Client: The target is a calcineurin-superfamily metallophosphoesterase from Alkaliphilus, possibly just one domain of it.

Target sequence: MKNIIKKWMYLLLDKPLIPEELMEAKGPLLLHISDTPMEVYSFIYKLVNLINPQYIVHTGDIVDNIKLENFKNRLADYQTNLEKFVDKIEKIHRGEIYYVIGNHDKMKSVQGVTKKGTILYEGKINIEGKTFYLRHNYRRVETKADYYLYGHRFEPKHKKIRSQQLLNGILNINVIDLSTGLIYQIDYPMATNQFRKMERGRIGF

Starting nanobody, numbered sequentially along the chain: QVQLQESGGGLVQAGGSLRLSCAASGSSISKSRLGWYRQAPGKQREFVAISRVRGTYYAGSVKGRFTISRDNAKNTVYLQMNSLEPEDTAVYYCNVGNWFGNYWGQGTQVTVSA

In silico complex, binder last:
């Protein structure tokens, strides 16, 4: 009710709807995003400025309004928008950033534009004494990690399996307070899924 | 739009004190997130102190020795550094974040000699 009215006002003002508790979080913070169409980049920049995360993890499909796997003739458009995002995000973000390569990304393009990002197809990393498994499209793996960050499809949704926290970055933005383990979930702008132009036949979308 | 100027750095003997200042111009800091960060040569930048609206947080290595504070009337944030140690040697950066942006100072050098 009141949150719906706030959401409408924030969309009109191009302003993230932030849980008030996040503004008082201890940190360091990790920001998890995925499958970002160019239309949400400005929203992401404002969020990064507001919360000042120490870590950003993008779990793939950085220019998601361009389905590069299916439309390879769009490489120049992909490259232009990739440069815009990476140049801007790395200018405002003073911490570490990780790029997982999605099915609509091109590794060599990301390598050519990032100045400080860590790039991977998938793998386990250590951040602040916690382990993160990163992959664009979720698949069951036998590795033991505290967190599993992914995107690509709407399933599986966020859940905890034993001691492992699964977080899906296409559903919403996930912000983790690495000192407390608290997780704050922030909605993408209302029309984000329309801009993603989801592929036919995917299970869960 | 917000400009930040750090001052108060310098050379100090171990056990001494310094007070860093960060004067902001262009916008009020009264409802902003305020922070101090530092970067030693060859190391990544680390957080030192953060002042939010309600809470104040310190890195474990400085807790009890450093105090962040703000003076809204002077639009200035401070870092009082006591009982300085050689491992506190770094460039110290002021950070101010609000809805309009995330602003950083140019940095001020602090050198603590044995």
């Amino acid at each position: 009710m009141k949150n719906i009215i706030k959401k409408w006002m924030y969309l009109l003002l191009d302003k993230p709807l932030i849980p008030e508790e996040l503004m008082e979080a201890k940190g360091p913070l990790l920001l998890h995003i995925s499958d970002t169409p160019m239309e949400v980049y400005s929203f992401i920049y404002k969020l990064v400025n507001l919360i000042n995360p120490q870590y950003i993890v993008h779990t793939g499909d950085i220019v998601d309004n361009i389905k590069l796997e299916n439309f390879k003739n769009r490489l120049a458009d992909y490259q232009t928008n990739l440069e815009k995002f990476v140049d801007k995000i790395e200018k405002i973000h003073r911490g570490e950033i990780y790029y997982v390569i999605g099915n609509h990304d091109k590794m060599k393009s990301v390598q050519g534009v990032t100045k400080k990002g860590t790039i991977l197809y998938e793998g386990k990393i250590n951040i602040e004494g916690k382990t993160f498994y990163l992959r664009h499209n979720y698949r069951r793996v036998e590795t033991k990690a505290d967190y599993y960050l992914y995107g690509h499809r709407f399933e599986p949704k966020h859940k905890k399996i034993r001691s492992q926290q699964l977080l899906n970055g296409i559903l919403n933005i996930n912000v983790i307070d690495l000192s407390t383990g608290l997780i704050y979930q922030i909605d993408y702008p209302m029309a984000t899924n329309q801009f993603r132009k989801m592929e036919r036949g995917r299970i869960g979308f | 739009q917000v400009q930040l100027q750090e001052s108060g750095g310098g050379l100090v003997q171990a056990g001494g004190s310094l007070r860093l200042s960060c004067a902001a111009s262009g916008s009020s800091i009264s409802k902003s997130r305020l922070g101090w960060y530092r970067q030693a040569p060859g190391k990544q930048r680390e957080f030192v102190a953060i002042s939010r609206v309600r809470g104040t947080y310190y890195a474990g290595s400085v807790k009890g020795r450093f105090t962040i504070s703000r003076d809204n009337a002077k639009n200035t944030v401070y870092l009082q550094m006591n009982s300085l140690e050689p491992e506190d040697t770094a460039v110290y950066y002021c950070n101010v974040g609000n809805w309009f942006g995330n602003y950083w100072g140019q940095g001020t050098q602090v050198t603590v000699s044995a």

Consultant: Every structure and binding effect here is a computed prediction rather than a measurement.

Client: The binder's Asn102, in CDR3, rests against target Asn49 and hydrogen-bonds to target Asn52. Does N102W loosen the hold?

Consultant: Yes, the predicted hold is reduced, and no reliable pose emerges. A bulky indole probably suits this polar spot poorly. The starting design remains the parent, on which the next swap is made.

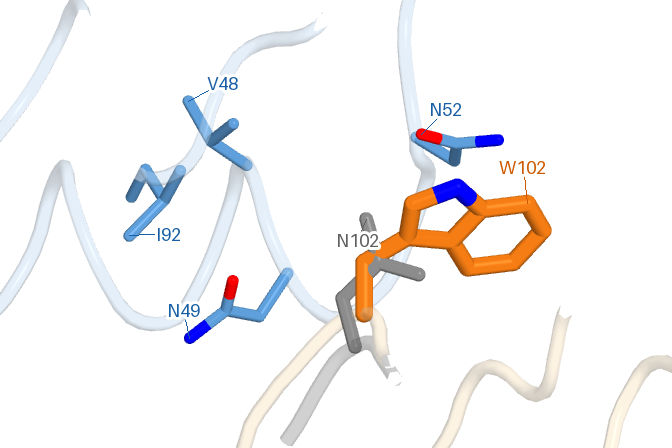
N102W on the parent's pose near target Asn49 and Asn52, with the old side chain gray, the new one orange and target residues blue. Here and below, any dashes link polar atoms that lie close in one sampled model; some don't hold up in repeat predictions, and the text doesn't count them.

Client: The binder's Gly101 only grazes target Asn49. Is G101R a downgrade?

Consultant: Yes, a predicted downgrade, with the placement uncertain. Glycine may allow CDR3 a bend that arginine resists.

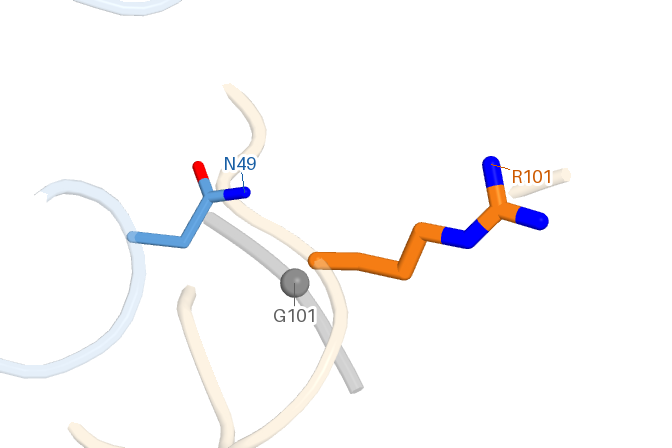
G101R beside target Asn49.

Client: In CDR2, Arg52 lies along target Met23 to Ala25, hydrogen-bonding to the backbone at both ends. Would R52N raise or lower binding?

Consultant: Lower it, most likely, and the model finds no convincing pose. Asparagine is probably too short to reach those backbone carbonyls.

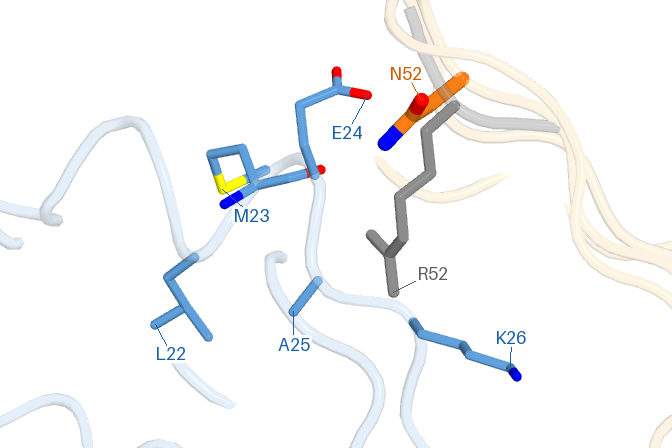
R52N on the parent's pose, beside target Leu22 to Lys26.

Client: Tyr57, also in CDR2, hydrogen-bonds to the backbone of target Glu24 and leans on Ala25 and Lys26. How does Y57F alter recognition?

Consultant: Predicted recognition worsens, leaving no dependable pose. Phenylalanine lacks only the hydroxyl, so that group's hydrogen bond seems to matter.

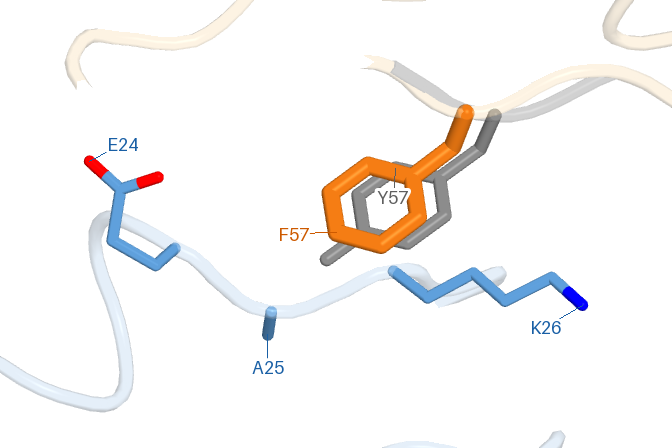
Y57F beside target Glu24, Ala25 and Lys26.

Client: The binder's Arg54 touches target Glu24 and makes a backbone hydrogen bond to it, close to Tyr57's contacts. Does R54Y+Y57D lose or gain affinity?

Consultant: It loses predicted affinity, and its position is unresolved. Removing a positive charge and adding a negative one near Glu24 may be unfavorable, but I can't separate the swaps.

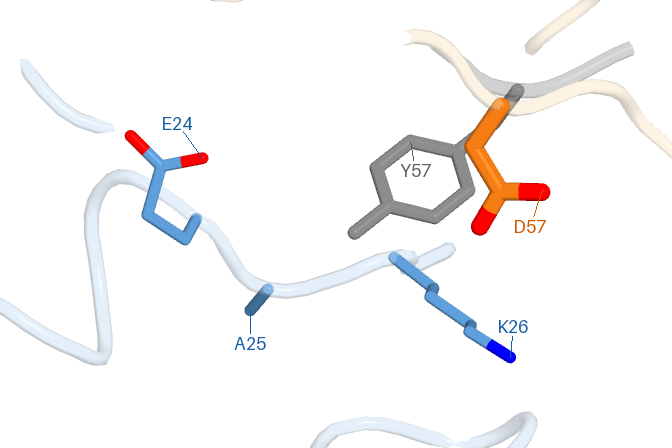
Y57D, one of the two swaps, near target Glu24, Ala25 and Lys26.

Client: Binder Val53 hydrogen-bonds through its backbone to target Glu24, while Asn98 in CDR3 brushes target Asn49 and Leu50. What is the net effect of V53K+N98F?

Consultant: A net loss in modelled binding, without a trustworthy pose. Either larger side chain might disturb its loop, but the contacts don't say which.

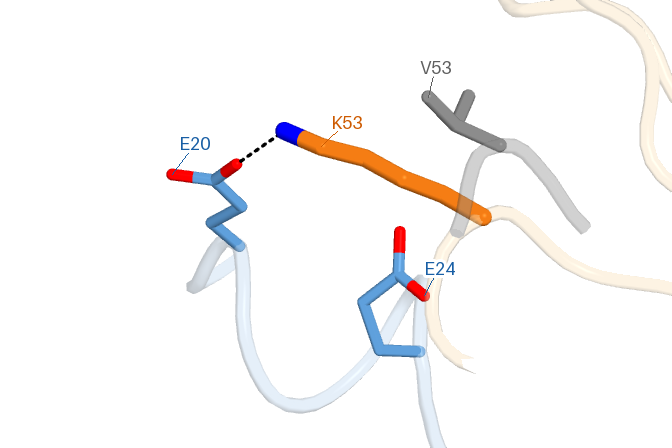
V53K, one of the two swaps, near target Glu20 and Glu24.

Client: Back to the binder's Tyr57, against target Glu24 to Lys26. Does Y57R weaken the hold?

Consultant: Yes, the predicted hold weakens, with no clear pose. Arginine can donate hydrogen bonds, so the site seems to want tyrosine's ring and hydroxyl together.

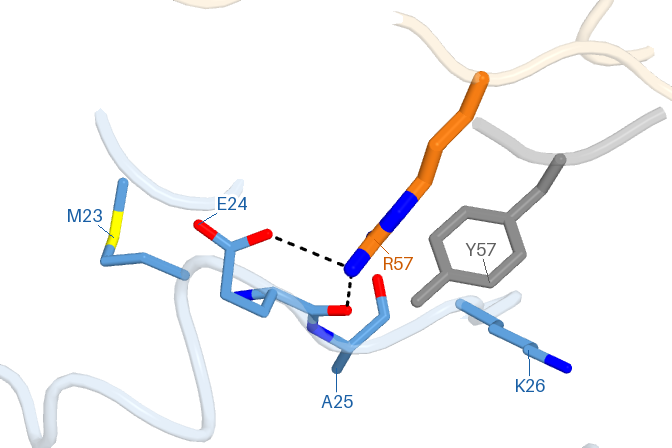
Y57R beside target Met23 to Lys26.

Client: And the binder's Asn102, which meets target Asn49 and Asn52: is N102E a downgrade?

Consultant: No, a predicted upgrade, and it becomes the parent. Glu102 forms a salt bridge with target Arg94, and the pose shifts. Framework Tyr37 now touches Arg94, and the binder's Arg45 no longer sits near that like charge. Binder Ile50 reaches target Asn52, while Arg52 trades its backbone bond to Met23 for one to Lys26. Better charge pairing plausibly drives the gain.

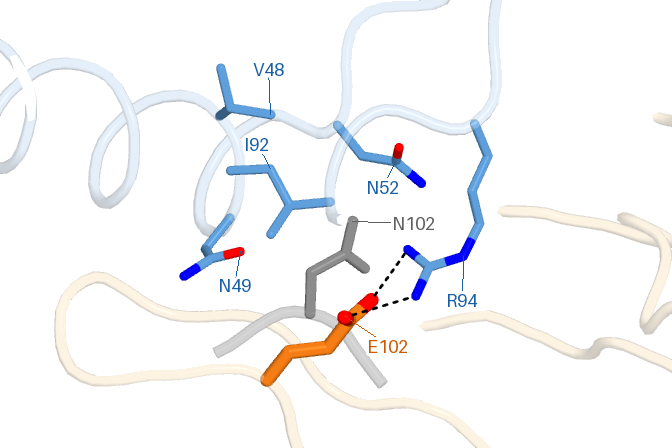
N102E among target Asn49, Asn52 and Arg94.

Client: Binder Ile50 now rests on target Asn52. Binder Arg52 touches target Met23 and Leu29 and bonds to the backbone of Lys26, Ile51 and Asn52. Would I50Q+R52L raise or lower binding?

Consultant: Lower it sharply, by prediction, and no credible pose remains. Leucine's side chain cannot make arginine's hydrogen bonds, a likely cost, though I50Q may contribute.

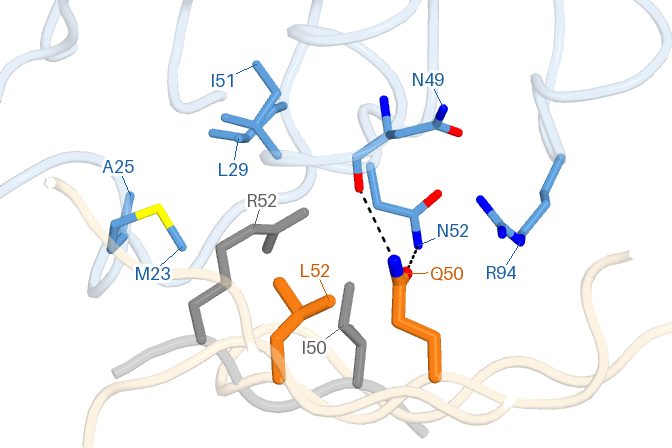
I50Q+R52L near target Met23, Leu29, Ile51 and Asn52.

Client: The binder's Arg54 lies against target Glu24. How does R54K alter recognition?

Consultant: Predicted recognition is essentially unchanged, so the parent stays. Lysine keeps that contact, presumably because it too is long and positive.

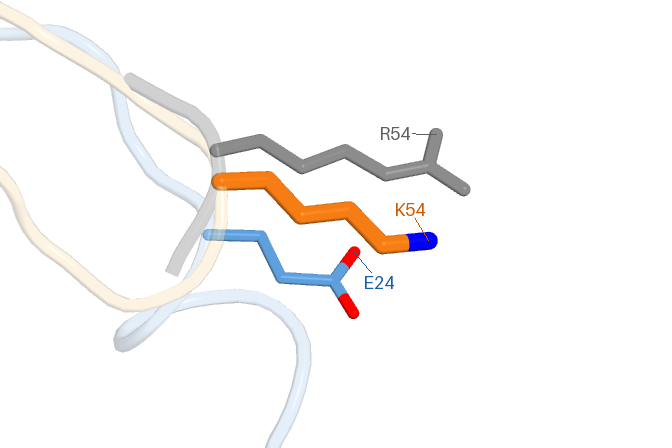
R54K beside target Glu24.

Client: Phe100, in CDR3, has no lasting contact with the target. Does F100Y lose or gain affinity?

Consultant: Neither, by prediction, and it isn't kept. Tyrosine merely skims target Lys15, apparently too lightly to matter.

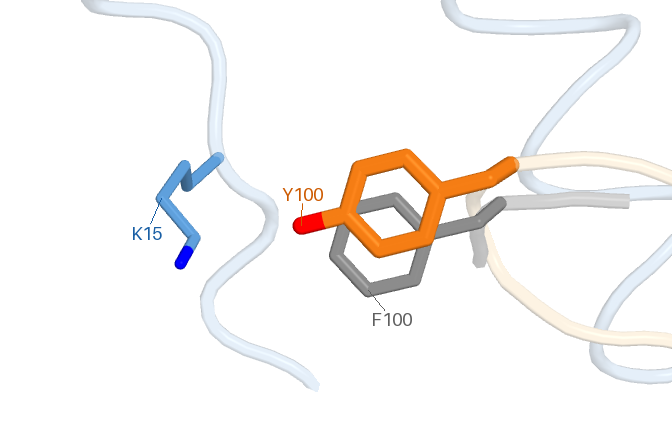
F100Y near target Lys15.

Client: Arg33, in CDR1, bonds to the backbone of target Asn49 and touches Leu50 and Asn52. Binder Glu102 pairs with target Arg94. What is the net effect of R33Y+E102N?

Consultant: A large net gain in predicted binding, making this the parent. Tyr33 lies across target Leu50, Ile51 and Asn52, and Asn102 hydrogen-bonds to Asn49. In CDR2, Tyr57 gains a bond to target Glu128, while backbone bonds to Met23, Glu24 and Lys26 go. With Asn102 restored, only R33Y separates this design from the start, so tyrosine accounts for the advance over that sequence. Its ring probably covers this partly hydrophobic helix end better than arginine does.

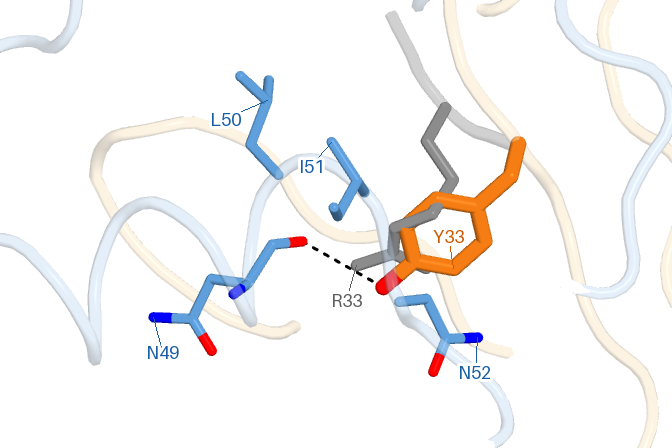
R33Y, one of the two swaps, against target Asn49 to Asn52.

Client: In this parent, the binder's Phe100 still has no regular contact. Does F100Y reduce the hold here?

Consultant: Yes, the predicted hold is reduced. Tyr100 finds no steady partner either, and binder Ile50 loses contact with target Asn52. The effect looks indirect, and shows that a swap neutral in one parent can be costly in another.

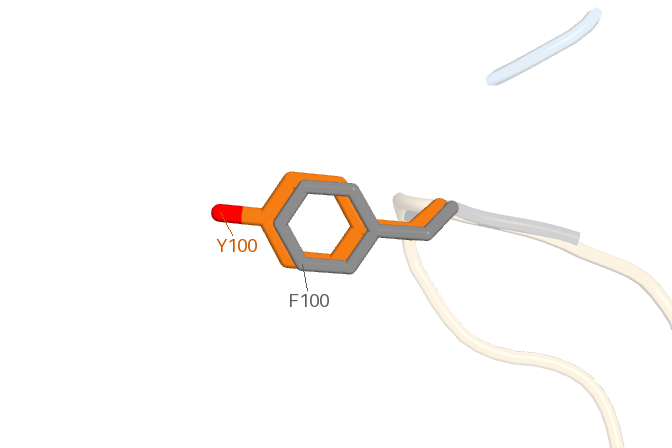
F100Y, with no target residue close enough to draw.

Client: Leu34, in CDR1, also makes no consistent target contact. Is L34G a downgrade?

Consultant: No, a predicted upgrade, and the new parent. Gly34 has no steady contact either, so the contacts don't explain it. Perhaps it lets neighboring Tyr33 settle differently.

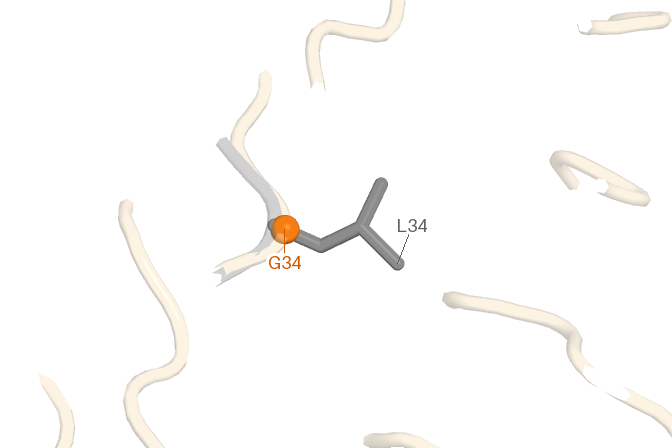
L34G, with no target residue near enough to show.

Client: Binder Tyr57 now touches target Pro28, Gln54 and Glu128, bonding to the last. Trp99, in CDR3, nestles among target Asp14, Pro16, Ile18, Phe43, Lys46, Leu47 and Leu50. Would Y57I+W99H raise or lower binding?

Consultant: Lower it greatly, the prediction says. His99 retains only Leu50, and Ile57 touches Gly27 and Pro28, without the Glu128 bond. Binder Val53 picks up Glu24, but Tyr33 slips off Leu50. Histidine seems too small and polar for that largely hydrophobic pocket, though either swap could be costly.

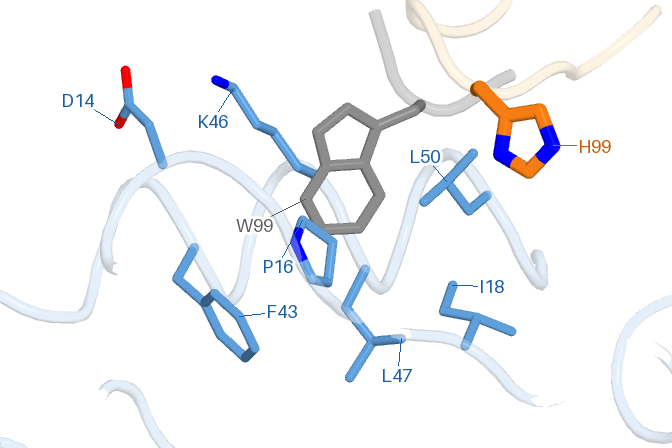
W99H, one of the two swaps, among target Pro16, Ile18, Phe43, Leu47 and Leu50.

Client: Ser32, in CDR1, just grazes target Met23, and binder Asn98 brushes target Lys46, Asn49 and Leu50. How does S32F+N98V alter recognition?

Consultant: Predicted recognition worsens greatly. Phe32 reaches Leu50, Val98 stays marginal, and a few contacts appear elsewhere, but Trp99 loses target Phe43 and Leu47. Extra contacts at the rim probably can't repay a poorly seated tryptophan. Which swap disturbs it is unclear.

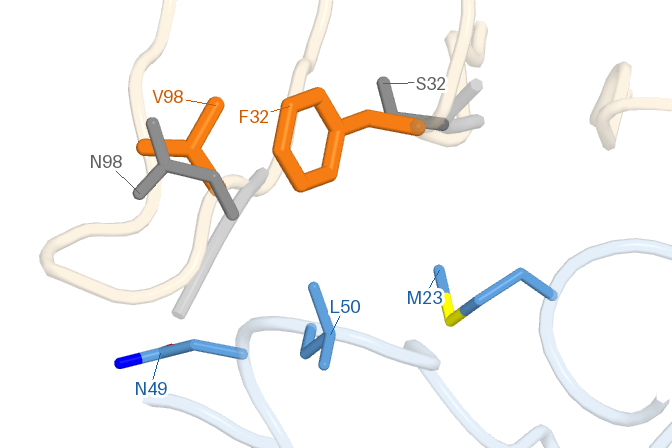
S32F+N98V near target Met23, Asn49 and Leu50.

Client: Binder Arg52 touches target Leu29 and bonds to Gln54 and the backbone of Ile51 and Asn52. Binder Arg54 now forms a salt bridge with target Glu24. Does R52L+R54K lose or gain affinity?

Consultant: It loses a great deal of predicted affinity, and no firm pose survives. I suspect the loss of Arg52's hydrogen bonds, since R54K alone was neutral, although that was in an earlier parent.

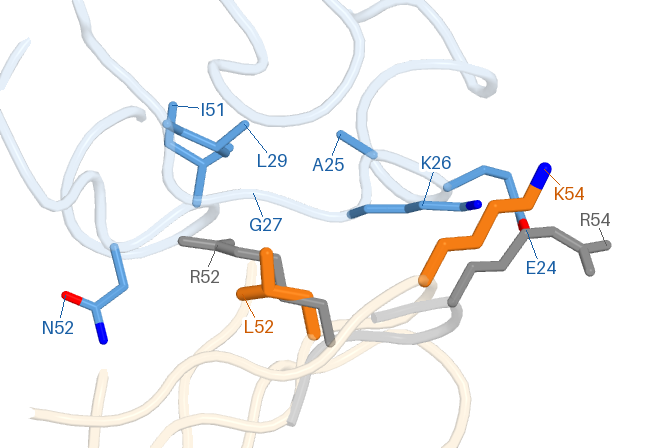
R52L+R54K on the parent's pose, near target Glu24, Leu29, Ile51 and Asn52.

Client: The binder's Asn98 still lightly touches target Lys46, Asn49 and Leu50. What is the net effect of N98D?

Consultant: Essentially no net effect is predicted, so the parent stays. Aspartate keeps those faint contacts without forming a salt bridge to Lys46, and binder Arg45 comes near the like-charged target Arg94. Position 98 seems too peripheral to exploit the new charge.

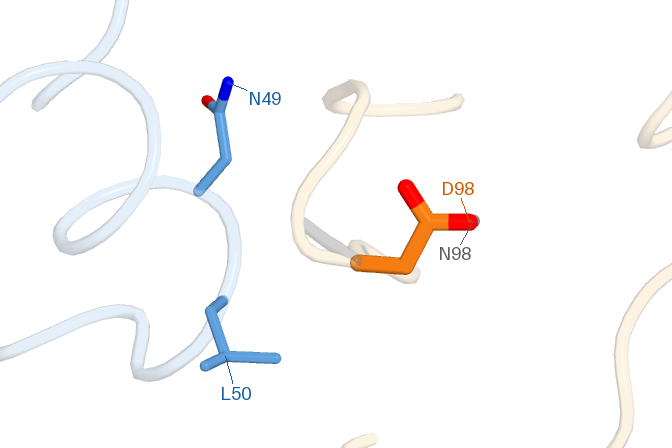
N98D near target Asn49 and Leu50.

Client: Which design is best overall?

Consultant: The one carrying R33Y+L34G, with Asn102 as at the start. It is predicted to bind far better than the starting nanobody, with a confidently modelled interface.

Final sequence: QVQLQESGGGLVQAGGSLRLSCAASGSSISKSYGGWYRQAPGKQREFVAISRVRGTYYAGSVKGRFTISRDNAKNTVYLQMNSLEPEDTAVYYCNVGNWFGNYWGQGTQVTVSA

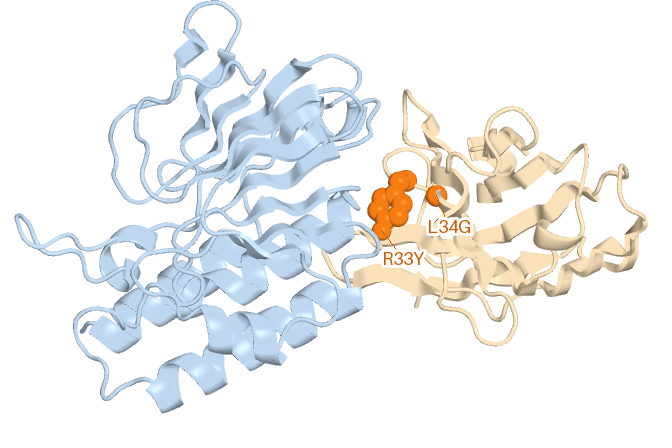
The final complex, with the target pale blue, the binder pale orange and side chains that differ from the start as orange spheres.

Client: What does this target want from a binder?

Consultant: The predictions favor aromatic side chains on its hydrophobic surfaces: Trp99 in the pocket formed by target Pro16, Ile18, Phe43, Leu47 and Leu50, and Tyr33 across target Leu50 to Asn52, bonding to the backbone of Asn49.

Around these, they favor well-placed polar groups. The binder's Arg52 reaches target Gln54 and the backbone of Ile51 and Asn52, Tyr57 offers a ring and a hydroxyl near Glu128, and a long positive residue at 54 faces Glu24. Position 102 suits a polar partner for target Asn49 or Arg94. Binder Tyr37 and Ile50 meet target Asn52, and Tyr37 and Trp104 rest on Arg94. Glycine is favored at 34, for reasons the contacts don't reveal.

The predictions argue against shortening Arg52, replacing Tyr57, or putting bulk at 101 or 102. Designs that shrink or unseat Trp99 also fare badly, though each carries two swaps, and the changes at peripheral positions 98 and 100 bring no predicted gain.